# Side-chain changes in an antibody Fv modelled against an Orbaceae acylphosphatase

The target is an acylphosphatase from Orbaceae: MPTIQHSNTHSCIVMHIVGRVQGVGFRFFTYQKAKSLNLSGYVKNLDNGDVEIVACGKINQVEALIEWIKQGGPASANITHYSVKQIQLHEHYTSFNVKY

The starting Fv, with heavy and light chains each numbered sequentially, is: VH: QVQLVQSGAEVKKPGASVKVSCKASGYILGFEAISWVRQAPGQGIEWMGWILIYSGTTNYAQKVQGRVTMTTDRSTSTAYMDLRSLRSDDTAVYYCARGGFWYSVTGGITIDMDVWGQGTTVTVSS VL: DVVMTQSPLSLPVTLGQPASISCRSSQSLLNIYGNFDLNWFQQRPGQSPRRLIYKASNRDSGVPDRFSGSGSGTDFTLKISRVEAEDVGFYYCMQDLYEHKTFGGGTKVEIK

The predicted pose of the binder on its target:
Amino acid sequence: MPTIQHSNTHSCIVMHIVGRVQGVGFRFFTYQKAKSLNLSGYVKNLDNGDVEIVACGKINQVEALIEWIKQGGPASANITHYSVKQIQLHEHYTSFNVKY
Amino acid sequence: QVQLVQSGAEVKKPGASVKVSCKASGYILGFEAISWVRQAPGQGIEWMGWILIYSGTTNYAQKVQGRVTMTTDRSTSTAYMDLRSLRSDDTAVYYCARGGFWYSVTGGITIDMDVWGQGTTVTVSS
Amino acid sequence: DVVMTQSPLSLPVTLGQPASISCRSSQSLLNIYGNFDLNWFQQRPGQSPRRLIYKASNRDSGVPDRFSGSGSGTDFTLKISRVEAEDVGFYYCMQDLYEHKTFGGGTKVEIK
Repeated sequence: MPTIQHSNTHSCIVMHIVGRVQGVGFRFFTYQKAKSLNLSGYVKNLDNGDVEIVACGKINQVEALIEWIKQGGPASANITHYSVKQIQLHEHYTSFNVKY
Repeated sequence: QVQLVQSGAEVKKPGASVKVSCKASGYILGFEAISWVRQAPGQGIEWMGWILIYSGTTNYAQKVQGRVTMTTDRSTSTAYMDLRSLRSDDTAVYYCARGGFWYSVTGGITIDMDVWGQGTTVTVSS
Repeated sequence: DVVMTQSPLSLPVTLGQPASISCRSSQSLLNIYGNFDLNWFQQRPGQSPRRLIYKASNRDSGVPDRFSGSGSGTDFTLKISRVEAEDVGFYYCMQDLYEHKTFGGGTKVEIK
């Protein structure tokens, strides 16, 4: 019987989030969502008003984060654009943190 | 190191179809886009379309709309481009390319092309 | 679709000398950040294309610093400060602002 081959594969992405996304609790809600999905990495405000998310975990858990962003992320935020890029594992993240 | 390995050369008659594969190695393709372009002998590069691996969403160039289907198989990390009703002017080297994407709620989707396959020569002749 | 026009079509150069390639788009490539969604690709003989420059002026990973991009609006330039033998091949610009991507016709760089 075939298994879901990608659900157990570890992968990392970087997302760039654009819109009204700073000063609206975005990092806190992203932290909560990522923890609930057992993702590691970070969420960080960028100097230009955007937010950066690095997320590592099982493919299905990373997909759930992307879907959450696609559906608007935190209710208090207004996402107008986002990007997704898959990255090689070059840092060993053991938890998900808010970066300042 | 991510590599895209494409299927081998094809010789086809007019009216046939061809399906070119593009398999990722070094990573599991799951969250990015695959673009397809082609290059006729002695000519420049022509964009054919892209597919988002995550969602299966596609966008095709007008010139091939109706004749092309792009798909993915995430279990094998392979993308496919199926071109039907082949004509002699479809003779070209077909390339796949991979990259991240941007989504705009007010506009479309834009795709990077930063890793390229080696190319697949398709020859259409009677 | 956005038309991308390159010049020159053929560019013979002497090793160690600079080279410059122009690309003009039929519509502005200005994105929401105030940058321009113009890419440059290199295709060496017998090889697949390789991205050199993205967003008009950013070198891709592993691209030598002798390559630089500039421009704005509809007019863009790729420069090679000192041409090396390995730089022989075709160079293409591509717009990435609109969903239907379009390439320029290409510029052949060859050693004189």

All structures and effects on binding are computed predictions, not measurements.

(1) Once heavy glycine 30 to threonine and glutamate 32 to serine are in the sequence, predicted affinity is higher. Heavy Thr30 forms a backbone hydrogen bond with target Gln86, which the glycine only grazed. Heavy Ser32 gives up the glutamate's hydrogen bond to Gln86 and its packing against target Lys85, while heavy Tyr103 gains target Lys70. Either change may be responsible, and this design becomes the template, the best so far.

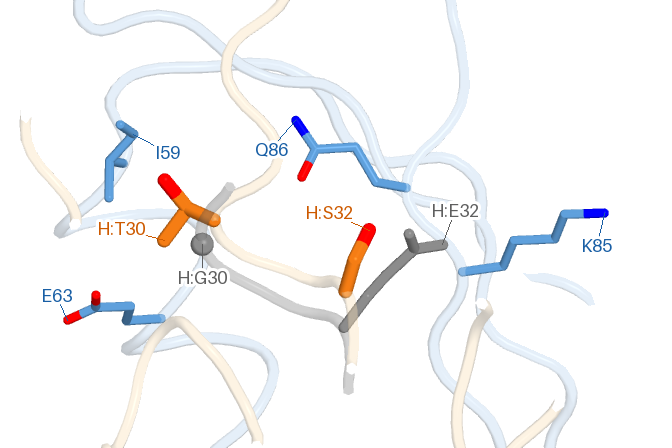
Heavy glycine 30 to threonine and glutamate 32 to serine near target Ile59, Glu63, Lys85 and Gln86, with old side chains gray, new ones orange and the target blue. Here and below, any dashes link polar atoms that lie close in one sampled model; the discussion ignores those that don't recur across predictions.

(2) Should heavy glycine 100 to aspartate and threonine 106 to aspartate be adopted, the target is predicted to be held more weakly. Heavy Asp100 forms a salt bridge with target Lys85, but heavy Asp114 loses its own, so one ion pair merely replaces another. Heavy Asp106 makes no steady contact, and heavy Ser104 loses its hydrogen bond to target His81. The template stays.

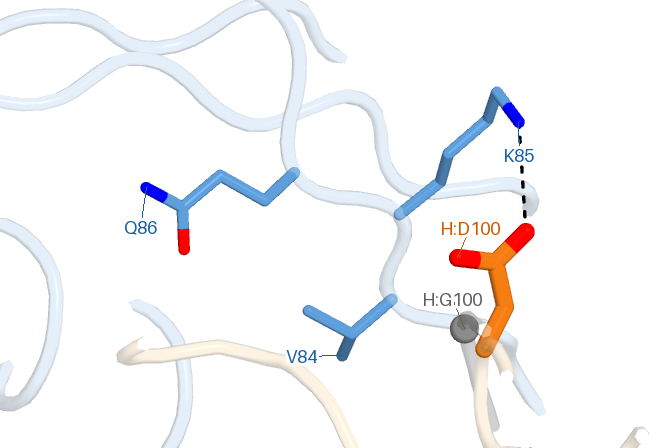
Heavy glycine 100 to aspartate beside target Val84, Lys85 and Gln86.

(3) Once heavy leucine 29 to isoleucine, tyrosine 54 to phenylalanine and phenylalanine 101 to proline are made, the modelled interaction is severely undermined. The Fv can no longer be placed reliably. In the template, heavy Phe101 pairs backbone to backbone with target Val84. Proline lacks an amide hydrogen and may break that pairing, although the other changes could contribute.

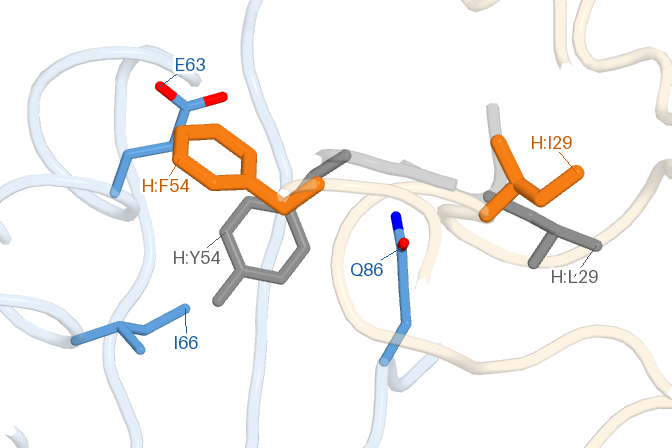
Heavy tyrosine 54 to phenylalanine and leucine 29 to isoleucine, laid onto the earlier pose, near target Glu63, Ile66 and Gln86.

(4) The predicted effect of heavy isoleucine 109 to tyrosine, heavy threonine 110 to glycine and light aspartate 37 to asparagine, judged against the template, is a large improvement. None of the old residues contacts the target steadily, and among the new ones only heavy Tyr109 brushes it, at Lys70 and Tyr82. These contacts hardly explain the gain; a better-seated heavy CDR3 loop is one possibility. This design becomes the template.

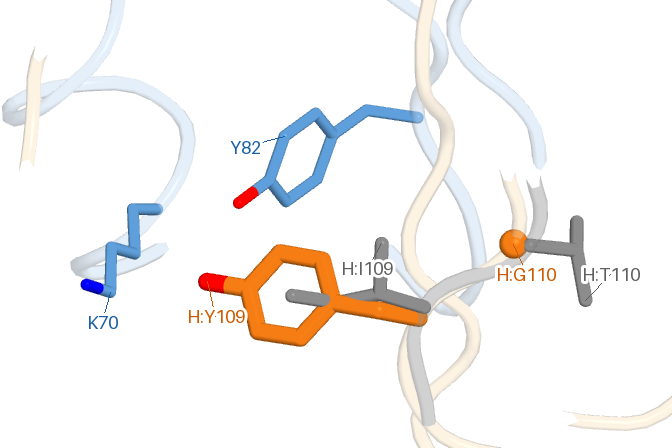
Heavy isoleucine 109 to tyrosine and threonine 110 to glycine, with target Lys70 and Tyr82.

(5) Once heavy tyrosine 27 to leucine, phenylalanine 101 to glycine and tyrosine 103 to asparagine are in the sequence, expected affinity is far lower. No dependable binding mode emerges. The original rings lie against target Gln88, Val84 and Tyr82, respectively. Removing them sacrifices packing surface, and glycine may also loosen the backbone that pairs with the target's strand.

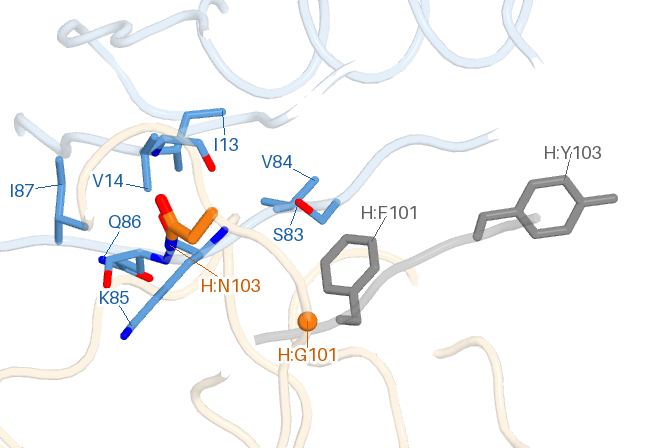
Heavy tyrosine 103 to asparagine and phenylalanine 101 to glycine, laid onto the earlier pose, near target Ile13 and Ser83 to Ile87.

(6) Should heavy glycine 100 to aspartate, heavy glycine 107 to tyrosine and light glutamate 99 to serine be adopted, the target is expected to be held more tightly. Heavy Asp100 turns a marginal contact with target Lys85 into packing and a salt bridge, while the other two positions stay clear of the target. Design 2 had the same bridge, so the accompanying changes or the newer template probably matter too. All three changes are carried forward.

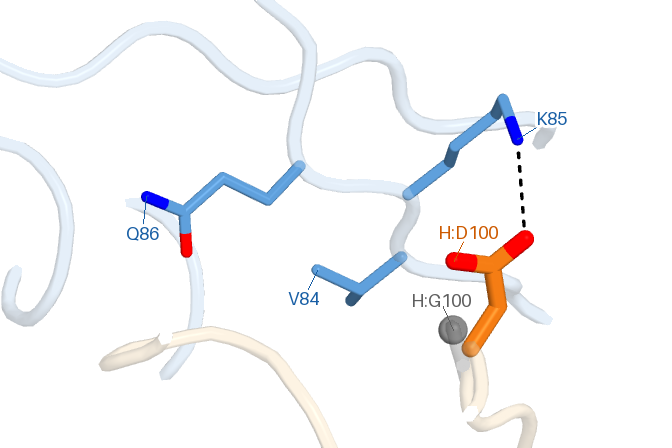
Heavy glycine 100 to aspartate with target Val84, Lys85 and Gln86.

(7) Once heavy tyrosine 54 to histidine, phenylalanine 101 to leucine and tyrosine 103 to aspartate are made, the predicted interaction is greatly weakened. The Fv shifts: heavy Leu101 and Asp103 meet target Lys85 and Ser83, and the backbone pairing with Val84 and Tyr82 disappears. Heavy His54 loses the tyrosine's hold on target Ile66 and Glu67. The rings may help keep the loop in register.

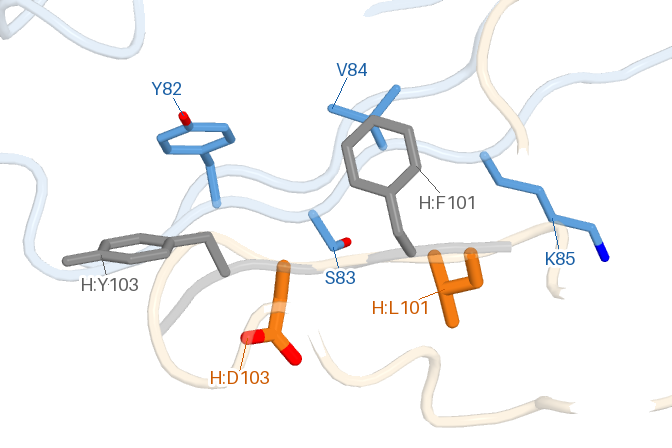
Heavy phenylalanine 101 to leucine and tyrosine 103 to aspartate, with the old binder laid onto the new pose, near target Tyr82 to Lys85.

(8) The computed effect of heavy serine 32 to arginine, aspartate 100 to glutamate and phenylalanine 101 to tyrosine is a reduction in binding. Heavy Tyr101 keeps the contacts with target Val84, and heavy Arg32, like the serine, only skims target Gln86. The longer heavy Glu100 hydrogen-bonds to the Gln86 backbone and gives up the Lys85 salt bridge, a plausible source of the loss.

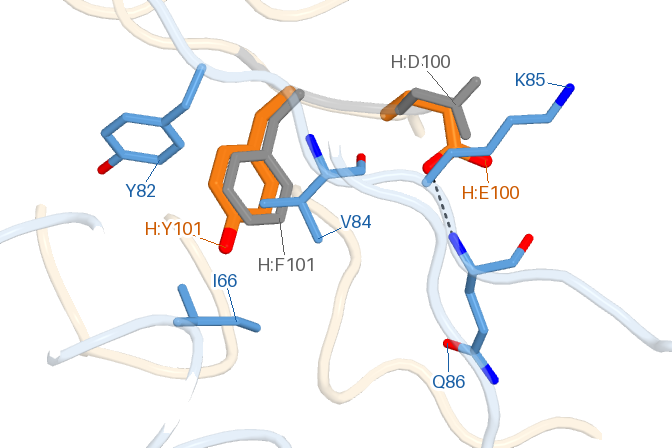
Heavy phenylalanine 101 to tyrosine and aspartate 100 to glutamate near target Ile66, Tyr82, Val84 and Lys85.

(9) Once heavy aspartate 100 to glycine, phenylalanine 101 to tyrosine and tyrosine 109 to isoleucine are in the sequence, modelled affinity is lower. The two reversions remove the salt bridge to target Lys85 and the faint contacts with Lys70 and Tyr82. Heavy Tyr101 again preserves the Val84 contacts, though a cost from its hydroxyl cannot be excluded.

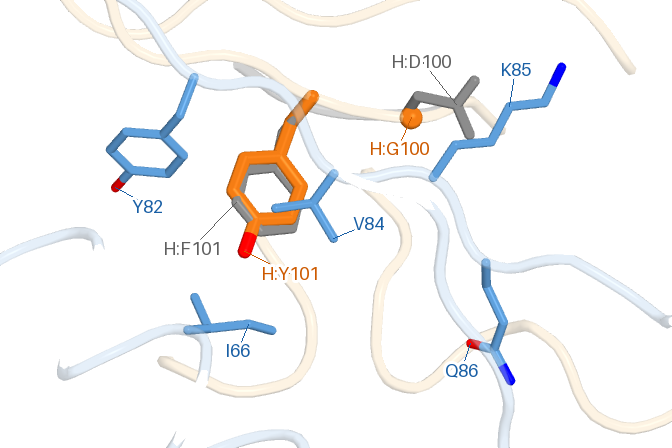
Heavy phenylalanine 101 to tyrosine and aspartate 100 to glycine near target Ile66, Tyr82, Val84 and Lys85.

(10) Should heavy tyrosine 27 to arginine, phenylalanine 31 to leucine and phenylalanine 101 to alanine be adopted, the target is predicted to be held far more weakly. The arrangement of the complex becomes uncertain. In the template, heavy Phe31 occupies a largely hydrophobic patch between helix and strands, including target Ile13, Ile59, Val62 and Ile66. Leucine may underfill it, while alanine offers target Val84 little surface.

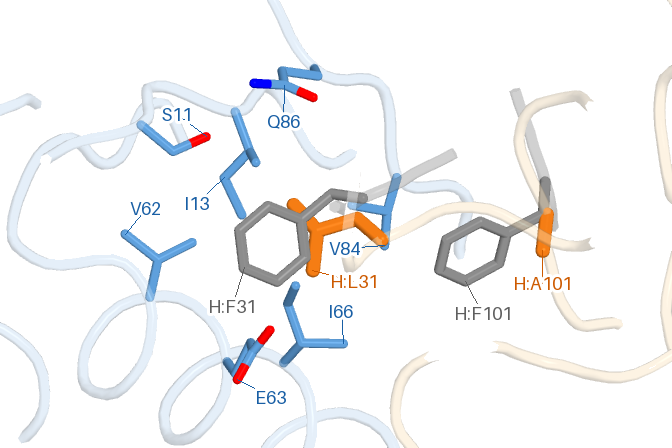
Heavy phenylalanine 31 to leucine and phenylalanine 101 to alanine among target Ile13, Val62, Ile66 and Val84.

(11) Once heavy phenylalanine 101 to isoleucine and light isoleucine 32 to phenylalanine are made, the computed interaction is sharply undermined. Heavy Ile101 keeps the backbone bond to target Val84 but loses the packing, suggesting that hydrophobicity cannot replace the ring's shape. Light Phe32 also loosens the contact with target His81.

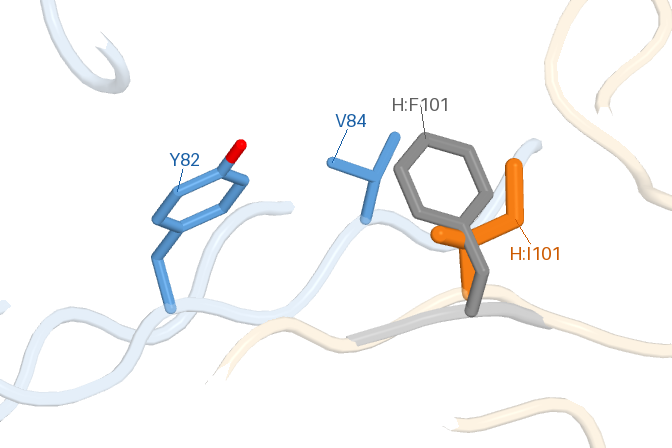
Heavy phenylalanine 101 to isoleucine beside target Tyr82 and Val84.

(12) The expected effect of heavy isoleucine 28 to valine, tyrosine 54 to leucine and phenylalanine 101 to asparagine is a large reduction in binding. Heavy Val28 gains packing against target Ile59 and Gln86, but heavy Thr30 and Phe31 lose their backbone bonds to Gln86. Heavy Leu54 still meets the helix but has no hydroxyl for target Glu67, and the small, polar heavy Asn101 scarcely reaches target Val84.

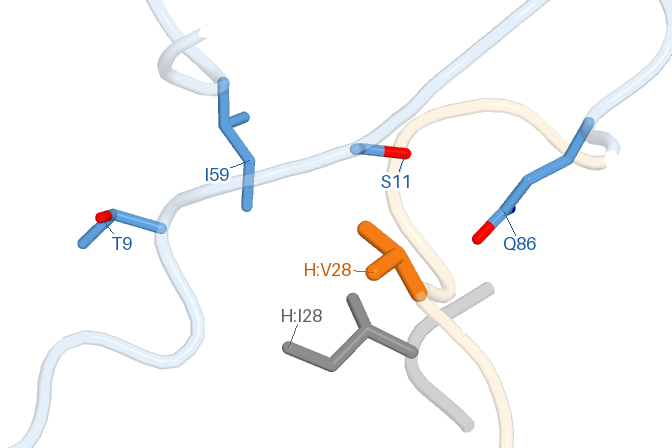
Heavy isoleucine 28 to valine near target Thr9, Ser11, Ile59 and Gln86.

(13) Once heavy aspartate 100 to glycine and phenylalanine 101 to glutamine are in the sequence, predicted affinity is much lower. The salt bridge to target Lys85 goes, and heavy Gln101 retains only the backbone bond to target Val84. Design 9 also carries the glycine yet suffers less, which points to loss of the ring as the greater cost.

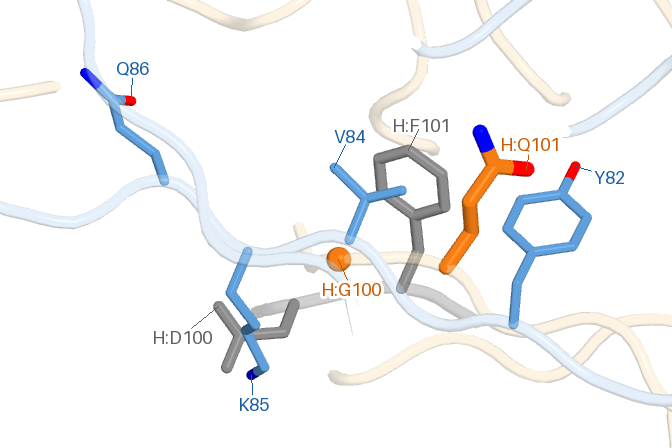
Heavy phenylalanine 101 to glutamine and aspartate 100 to glycine near target Tyr82, Val84, Lys85 and Gln86.

(14) Should heavy leucine 29 to phenylalanine, phenylalanine 31 to lysine and tyrosine 54 to arginine be adopted, the modelled hold on the target is far weaker. No trustworthy placement is found. Heavy Lys31 would bring a charge into the hydrophobic patch around target Ile13 and Ile66, a likely penalty that nearby target Glu63 and Glu67 apparently do not offset.

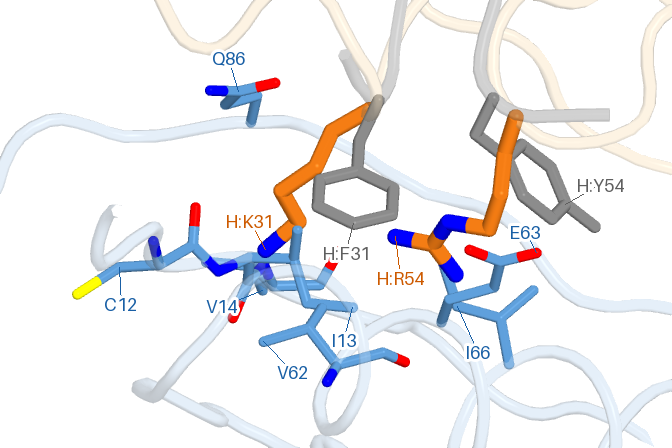
Heavy phenylalanine 31 to lysine and tyrosine 54 to arginine, laid onto the earlier pose, near target Ile13, Val62, Glu63 and Ile66.

(15) Once heavy tyrosine 27 to leucine, light isoleucine 32 to tyrosine and light tyrosine 33 to aspartate are made, the predicted interaction is roughly preserved. Heavy Leu27 lets go of target Gln86 and Gln88, and light Asp33 of Val18 and His81. Light Tyr32 still rests on target His81, and heavy Tyr109 gains a hydrogen bond to target Lys70. The lost contacts appear dispensable or compensated, and the template is retained.

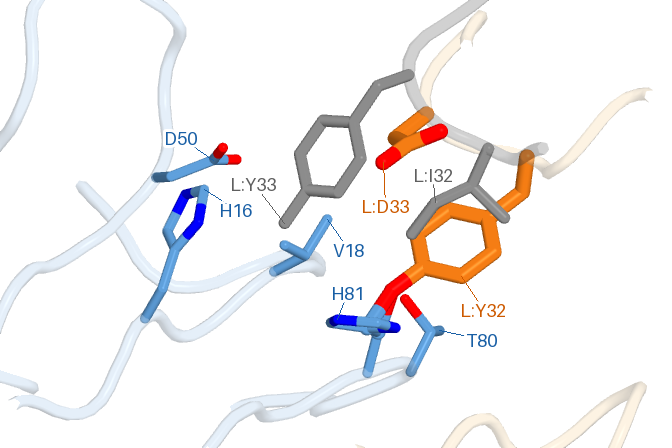
Light isoleucine 32 to tyrosine and tyrosine 33 to aspartate near target His16, Val18, Asp50 and His81.

(16) The predicted effect of heavy leucine 29 to tyrosine and light isoleucine 32 to glutamine is a reduction in binding. Light Gln32 keeps the packing against target His81 and adds a hydrogen bond. However, heavy Tyr29 loses the leucine's slight contact with target Gln86, and heavy Tyr27 and Thr30 also release that residue, suggesting that the larger side chain disturbs heavy CDR1.

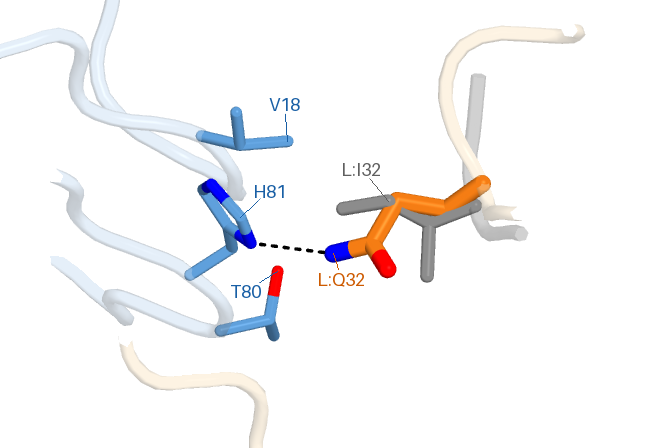
Light isoleucine 32 to glutamine near target Val18, Thr80 and His81.

Design 6 is the best overall, with a confidently modelled interface and far better predicted binding than the start. It combines the changes of designs 1, 4 and 6: VH: QVQLVQSGAEVKKPGASVKVSCKASGYILTFSAISWVRQAPGQGIEWMGWILIYSGTTNYAQKVQGRVTMTTDRSTSTAYMDLRSLRSDDTAVYYCARGDFWYSVTYGYGIDMDVWGQGTTVTVSS VL: DVVMTQSPLSLPVTLGQPASISCRSSQSLLNIYGNFNLNWFQQRPGQSPRRLIYKASNRDSGVPDRFSGSGSGTDFTLKISRVEAEDVGFYYCMQDLYSHKTFGGGTKVEIK

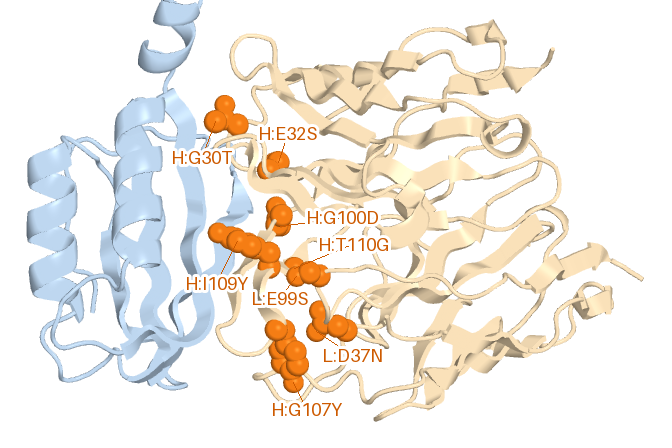
The final complex, with the target pale blue, the binder pale orange and side chains that differ from the start as orange spheres.

The predictions favor a binder that follows the target's strand from Thr80 to Gln86. Heavy Val105, Tyr103 and Phe101 pair their backbones with target Thr80, Tyr82 and Val84, while heavy Ile28, Thr30 and Phe31 form backbone bonds with Gln86. Heavy position 101 appears to need an aromatic ring, with phenylalanine favored: designs with tyrosine lose ground, and those without a ring lose far more. On the helix side, the models favor heavy Phe31 in the hydrophobic patch and heavy Tyr54 against target Glu63, Ile66 and Glu67. Heavy Asp100 suits target Lys85 in the final setting, and heavy Arg74 pairs with target Glu63.

Heavy position 27 and light positions 32 and 33 seem more tolerant. The predictions disfavor replacing the rings at heavy 31, 54, 101 and 103 with smaller or charged side chains, and possibly adding bulk at heavy 29. Because every design combines changes, these preferences for individual positions remain inferences.